Designing a minibinder for a PilZ domain protein

The target, a PilZ domain-containing protein from Alkalicoccobacillus: MRVRYNRDESFRYEFRPVLEGSFLIHTVNQKEVQASNGKLSIINLSPKGIGIETQYDFPDPVNYTITLQISCTIDEATLTFLGNILWKKTTSKGFGYGLELLTDEASQKEIISQLKKHALKQSST

The starting binder, 85 residues long: MEEKEKKVESILKLAYKLAKVFIDDVNEKGLKNIEKEVEFFGKWLQSILKPGAKDNGIEYAEAKFEYERDGDELRFTLTIRIRLR

The binder met the site with two helices. The first lay along the target stretch from V28 to A35, while the second covered target K39 and a loop running from Q55 to Y64. All structures and binding effects described here were computed, and none was measured. Each mutant was made from the incumbent, the best binder up to that point, and compared with it.

1. The first mutant combined L14F, D25N and F40N. Binder L14 had touched target A35, D25 had hydrogen-bonded to target N29 and paired with K31, and F40 had rested against target P59, N63 and Y64. Predicted affinity fell sharply, and no reliable complex emerged. Removing both a charge pair and an aromatic contact may have been too costly.

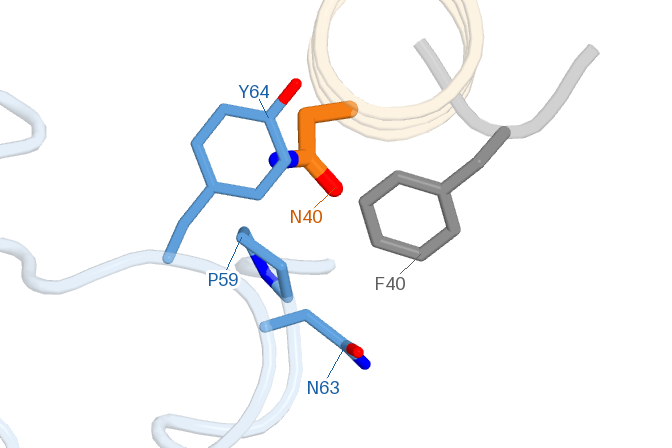
F40N near target P59, N63 and Y64, with the mutant overlaid on the earlier pose (old side chain gray, new orange, target residues blue). The close-ups each come from a single predicted structure, whose polar contacts are dashed; the description keeps to bonds found in a majority of the models.

2. S47A and D55S altered two hydrogen-bonding residues. Binder S47 had bonded to the backbone of target D57, and D55 to target Y56 and the K39 backbone. The mutant ranked worse. A47 still touched D57 but had no hydroxyl to offer, S55 made no lasting contact, and binder I48 lost target Y56. The missing hydrogen bonds were a likely cause.

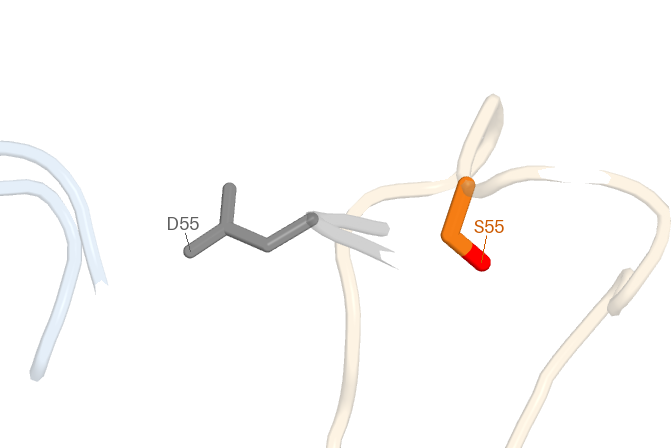
D55S, with the old binder overlaid on the new pose and no target residue near enough to draw.

3. L18F, D25A and D55E changed the binder's contacts with target V33, with N29 and K31, and with K39 and Y56, respectively. The set was computed to be strongly unfavorable. Its placement was too uncertain to separate the effects of added bulk, lost charge and a longer acid.

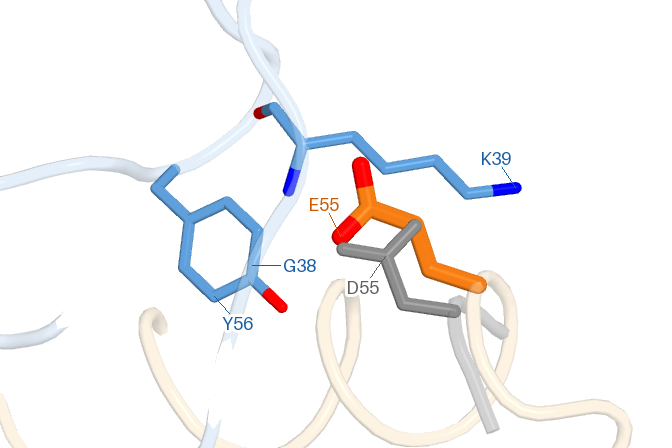
D55E near target G38, K39 and Y56, with the mutant overlaid on the earlier pose.

4. V21I and W44M replaced a valine touching target V28 and K31 and a tryptophan spanning target V28, P59, Y64 and I66. This mutant ranked much worse and could not be placed with confidence. Both new residues were nonpolar, so shape may have been the difficulty.

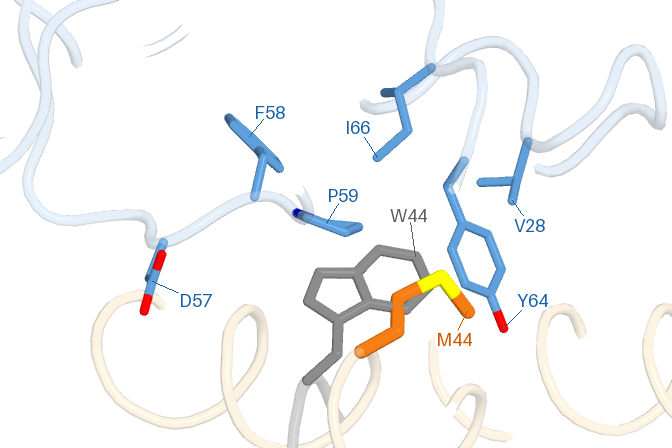
W44M beside target V28, P59, Y64 and I66.

5. P51G and G52A lay in the second helix, where binder P51 had contacted target Q55 and Y56 and the G52 backbone had bonded to Y56. Predicted affinity rose, making this the incumbent. G51 only grazed the target and A52 leaned on Y56, while binder W44 lost target I66 and S47 lost its hydrogen bond. The contacts did not explain the gain, but proline strains a helix and alanine supports one, so backbone geometry may have improved.

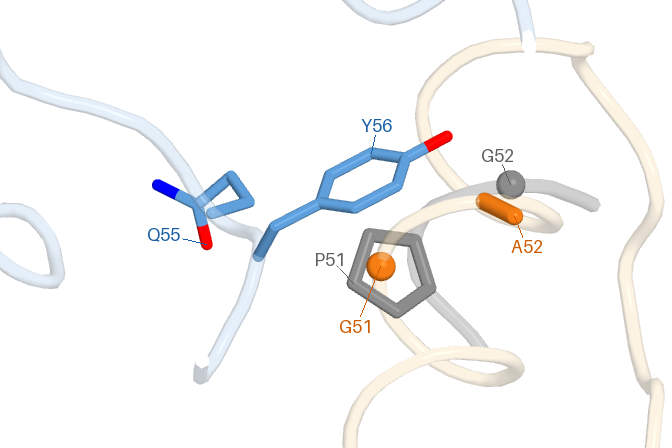
P51G and G52A beside target Q55 and Y56.

6. K17E, V21A, E39K and W44V came together. Binder K17 had touched target V33, V21 target V28 and K31, and W44 target P59 and Y64; E39 had no regular partner. The combination was computed to be favorable and was carried forward. E17 met target A35, A21 brushed the K31–V33 loop, V44 kept both contacts, and binder K39 remained free. Binder K13 gained a bond to the target Q34 backbone, while D24 slipped off K31 and D25 traded its polar bonds for simple contact with it. Smaller side chains perhaps let the helices settle differently, though no substitution was isolated.

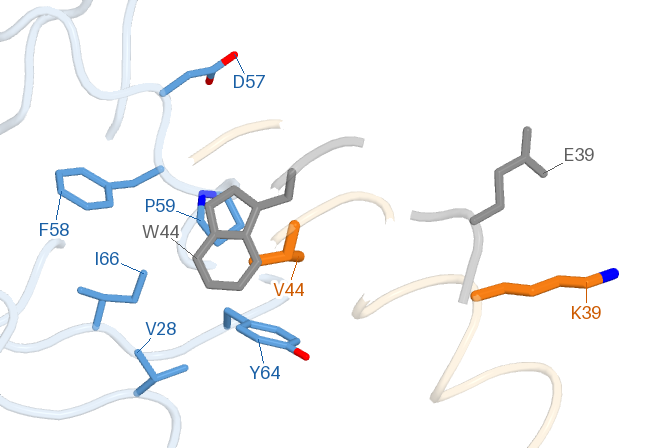
W44V and E39K, with target V28, P59, Y64 and I66.

7. A21R and F22Y changed residues in glancing contact with the target's K31–V33 loop and Y64, respectively. Predicted affinity dropped steeply, and the binding arrangement was unresolved. A long, positive arginine could have crowded the loop or repelled target K31.

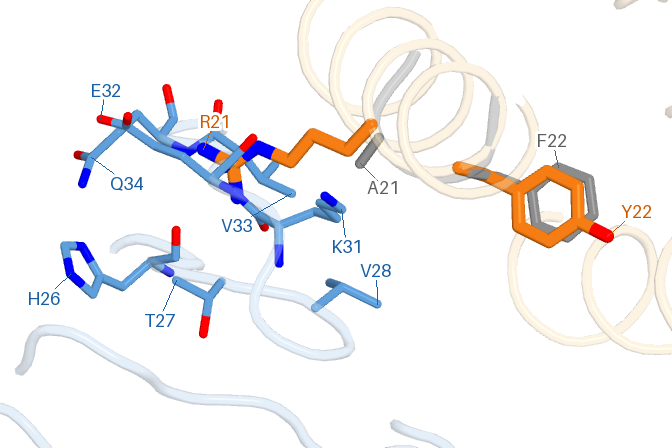
A21R and F22Y near target V28 and K31–Q34, with the mutant overlaid on the earlier pose.

8. K13R, F40P and D55E affected the bond to the target Q34 backbone, the ring against target N63 and Y64, and the acid beside target K39 and Y56. The mutant ranked far worse. E55 preserved its contacts, but R13 disengaged and P40 scarcely reached Y64. Binder S10 gained a bond to target S36, while L18 lost V33. Proline may have both bent the helix and left the aromatic site empty.

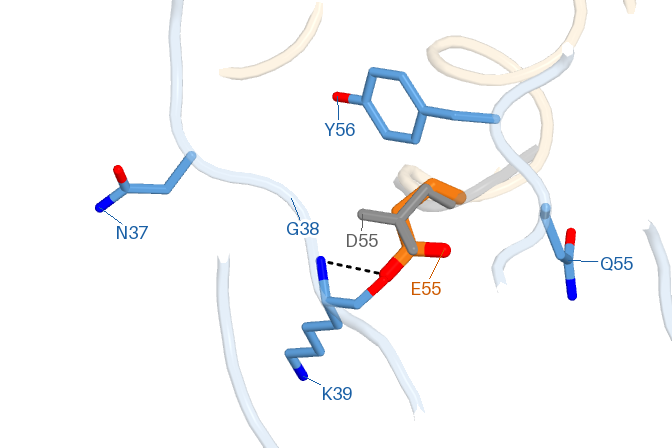
D55E beside target K39, Q55 and Y56.

9. In S10A, E17L, D24N and K54R, the old residues had contacted target S36, A35, K31 and Q55, respectively, S10 and D24 only faintly. The change was computed to be highly unfavorable. No dependable complex was available to explain it, although losing two acids from the helix facing target K31 may have contributed.

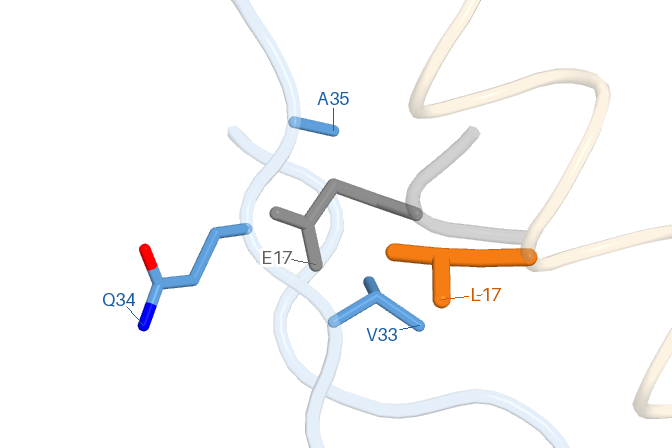
E17L beside target V33, Q34 and A35.

10. L14M and F41L exchanged nonpolar residues lying against target A35 and S36 and against target Y64, respectively. Predicted affinity fell a long way, with no convincing placement of the binder. These contacts may have required particular shapes as well as hydrophobicity.

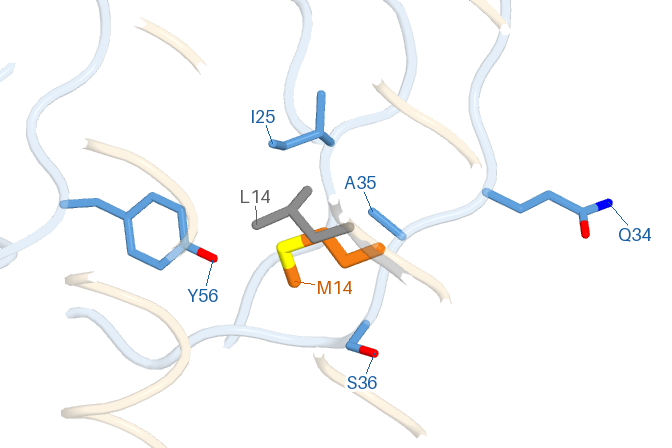
L14M beside target I25, A35, S36 and Y56.

11. F40Y and A52L enlarged the residues touching target N63 and Y64 and target Y56, respectively. The result ranked much worse. Y40 bonded to the target D60 backbone in place of the old packing, and L52 reached target S36 as well as Y56. Other contacts formed, but binder K13, L18 and D25 lost target Q34, V33 and K31. The added bulk probably shifted the binder into a poorer fit.

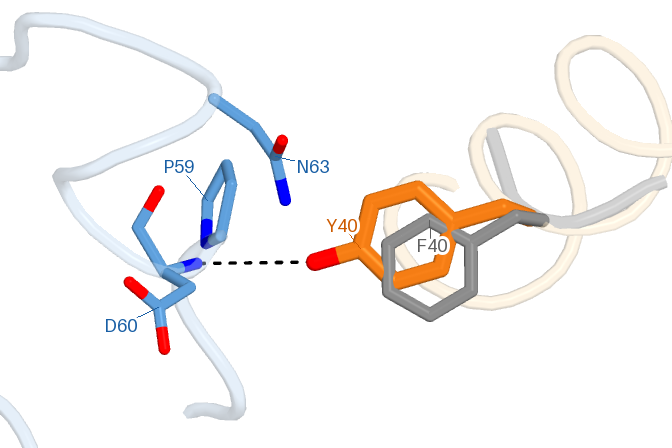
F40Y near target P59, D60 and N63, with the old binder overlaid on the new pose.

12. F22L, E28K and D55H altered a slight contact with target Y64, a salt bridge to target K31, and the interactions with target K39 and Y56. They were computed to be very unfavorable and left the pose in doubt. Two acids beside target lysines had gone, one replaced by a like charge, suggesting an electrostatic penalty.

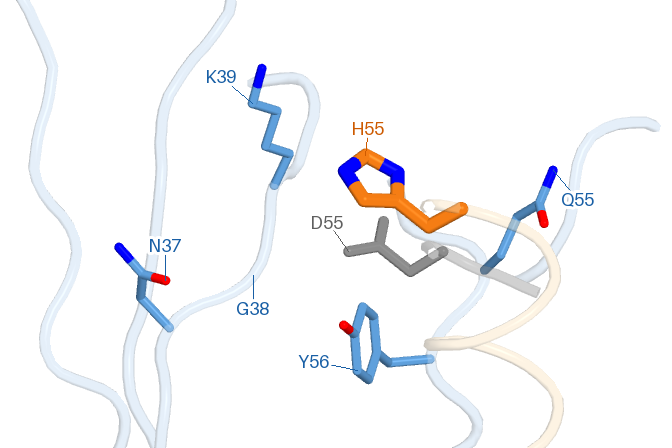
D55H beside target K39, Q55 and Y56.

13. F40A and D55E revisited the positions facing target N63 and Y64 and target K39 and Y56. Predicted affinity declined greatly. E55 retained its contacts and added target Q55, whereas A40 hardly reached Y64 and binder K13 lost its hydrogen bond. The missing ring was the likelier cause, although glutamate was never tested alone.

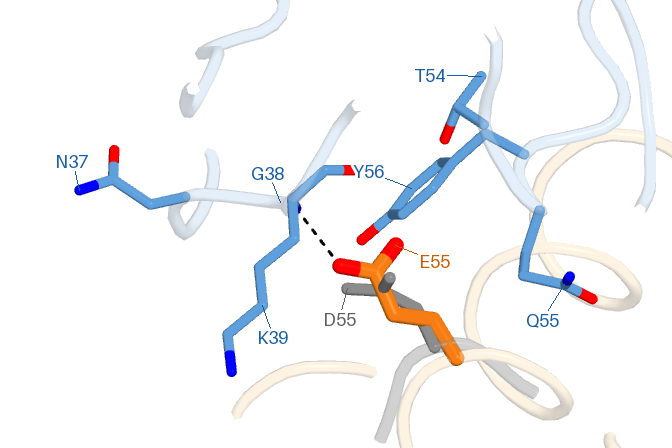
D55E beside target K39, T54, Q55 and Y56.

14. A21L and D24E lengthened two residues that had just skimmed the target loop around K31. The mutant ranked far worse and yielded no trustworthy pose. Together with the isoleucine and arginine mutants, it suggested limited room at binder position 21.

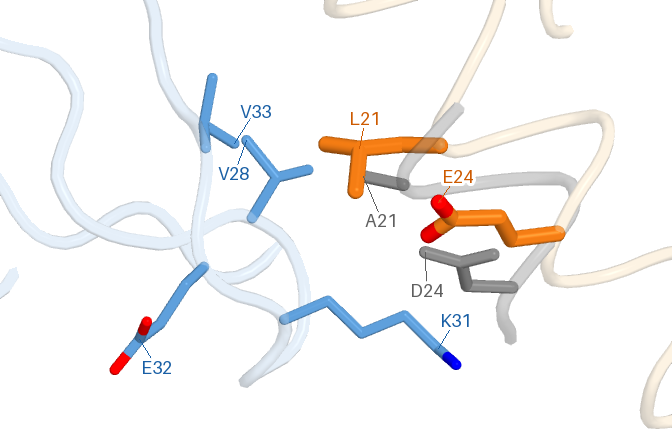
A21L and D24E beside target V28, K31, E32 and V33.

15. L18F, F41Y and G51R changed residues against target V33, against Y64, and in light contact with Q55–D57, respectively. Predicted affinity fell heavily. The complex was poorly defined, but all three side chains had grown, making crowding plausible.

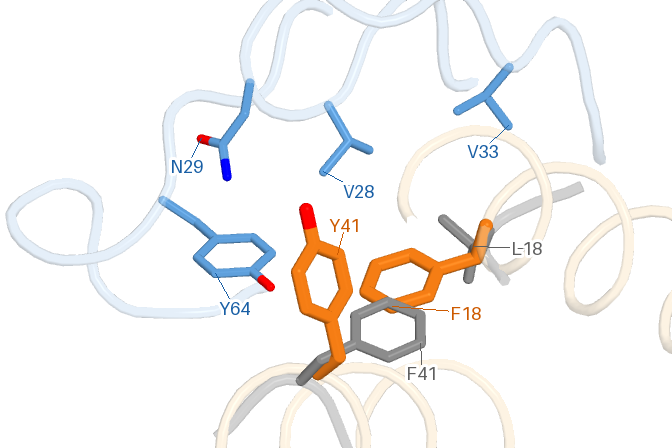
F41Y and L18F near target V28, N29, V33 and Y64, with the mutant overlaid on the earlier pose.

16. E28D, V44F, S47G and F65L were combined. Binder E28 had paired with target K31, V44 had touched target P59 and Y64, and S47 target D57; F65, in a strand, had no steady partner. The ranking was essentially unchanged, and the incumbent stayed. D28 kept the salt bridge, F44 added target V28 and I66, and G47 bonded to D57 backbone to backbone. Binder I48 reached target I25 and D55 bonded to Y56, while K13 lost its bond. More contacts thus brought no net predicted benefit.

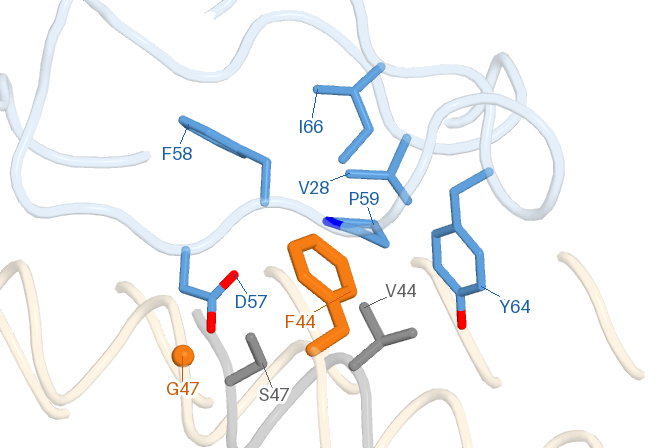
V44F and S47G beside target V28, D57, P59, Y64 and I66.

17. E9K, at a position with no persistent contact, joined E28D and S47G at the positions facing target K31 and D57. This mutant ranked better and became the incumbent. K9 stayed free, D28 held the salt bridge, and G47 again made the backbone bond, perhaps because glycine allowed a closer approach. Binder I48 gained target I25 and D24 regained K31, while K13 lost its bond. Since the previous mutant shared two substitutions, either K9 helped or F44 or L65 had offset a gain.

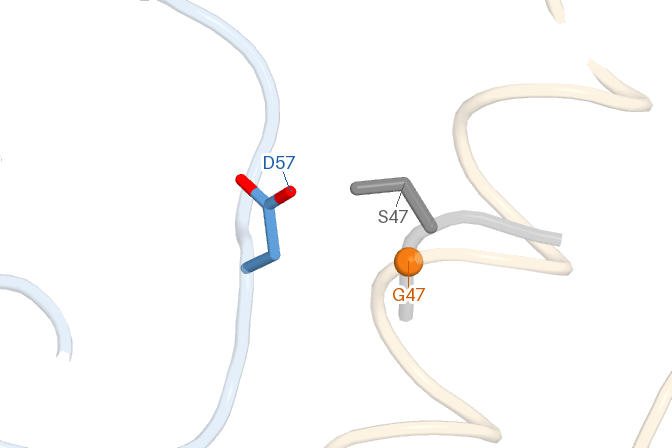
S47G beside target D57.

18. F41M, G47L and D55E changed the ring against target Y64, the glycine bonded to target D57, and the acid beside target K39 and Y56. The set was computed to be severely unfavorable, with no credible pose. Leucine may have obstructed the close backbone approach, though the other substitutions could also have mattered.

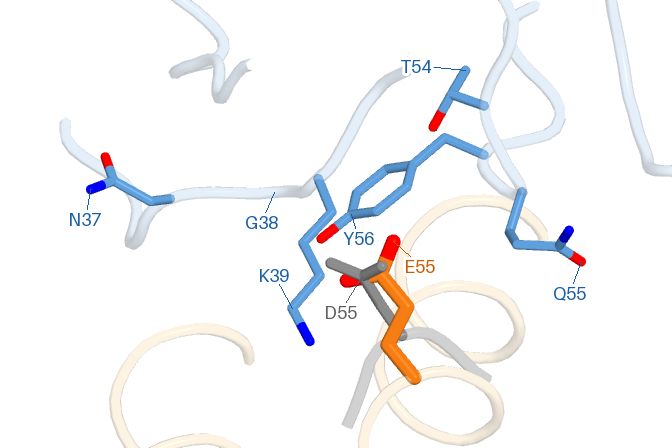
D55E near target K39, Q55 and Y56, with the mutant overlaid on the earlier pose.

Mutant 17 was the best overall, ranking far better than the start with a confidently predicted interface. It carried E9K, K17E, V21A, E28D, E39K, W44V, S47G, P51G and G52A.

The final binder: MEEKEKKVKSILKLAYELAKAFIDDVNDKGLKNIEKEVKFFGKVLQGILKGAAKDNGIEYAEAKFEYERDGDELRFTLTIRIRLR

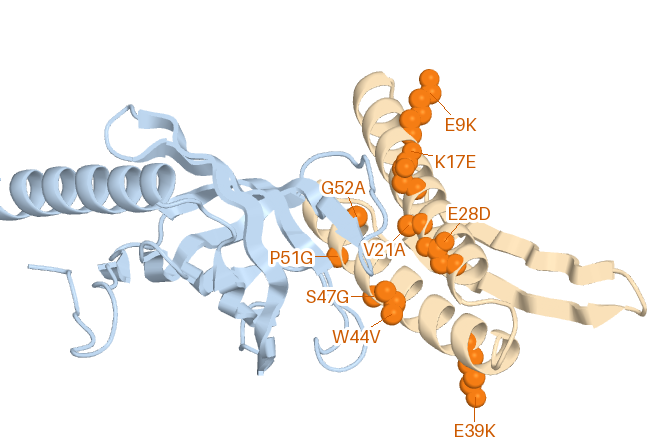
The final complex, with the target pale blue, the binder pale orange and side chains differing from the start as orange spheres.

Because substitutions came in groups, the preferences at single positions remained inferences. On the first helix, the predictions favored leucines at 14 and 18 against target A35 and V33, a small residue at 21, and acids at 24, 25 and 28 around target K31, with 28 forming the salt bridge.

On the second helix, they favored phenylalanines at 40 and 41 against target Y64, with valine sufficient at 44 beside P59. Glycine at 47 suited the target D57 backbone, I48 covered target I25, Y56 and F58, and small residues at 51 and 52 fitted beside Y56. K54 lay against target Q55, and aspartate at 55 bonded to the target K39 backbone.

The predictions argued against replacing either phenylalanine or D55, placing positive charge opposite target K31, or putting bulky side chains at binder positions 18, 21, 47, 51 and 52.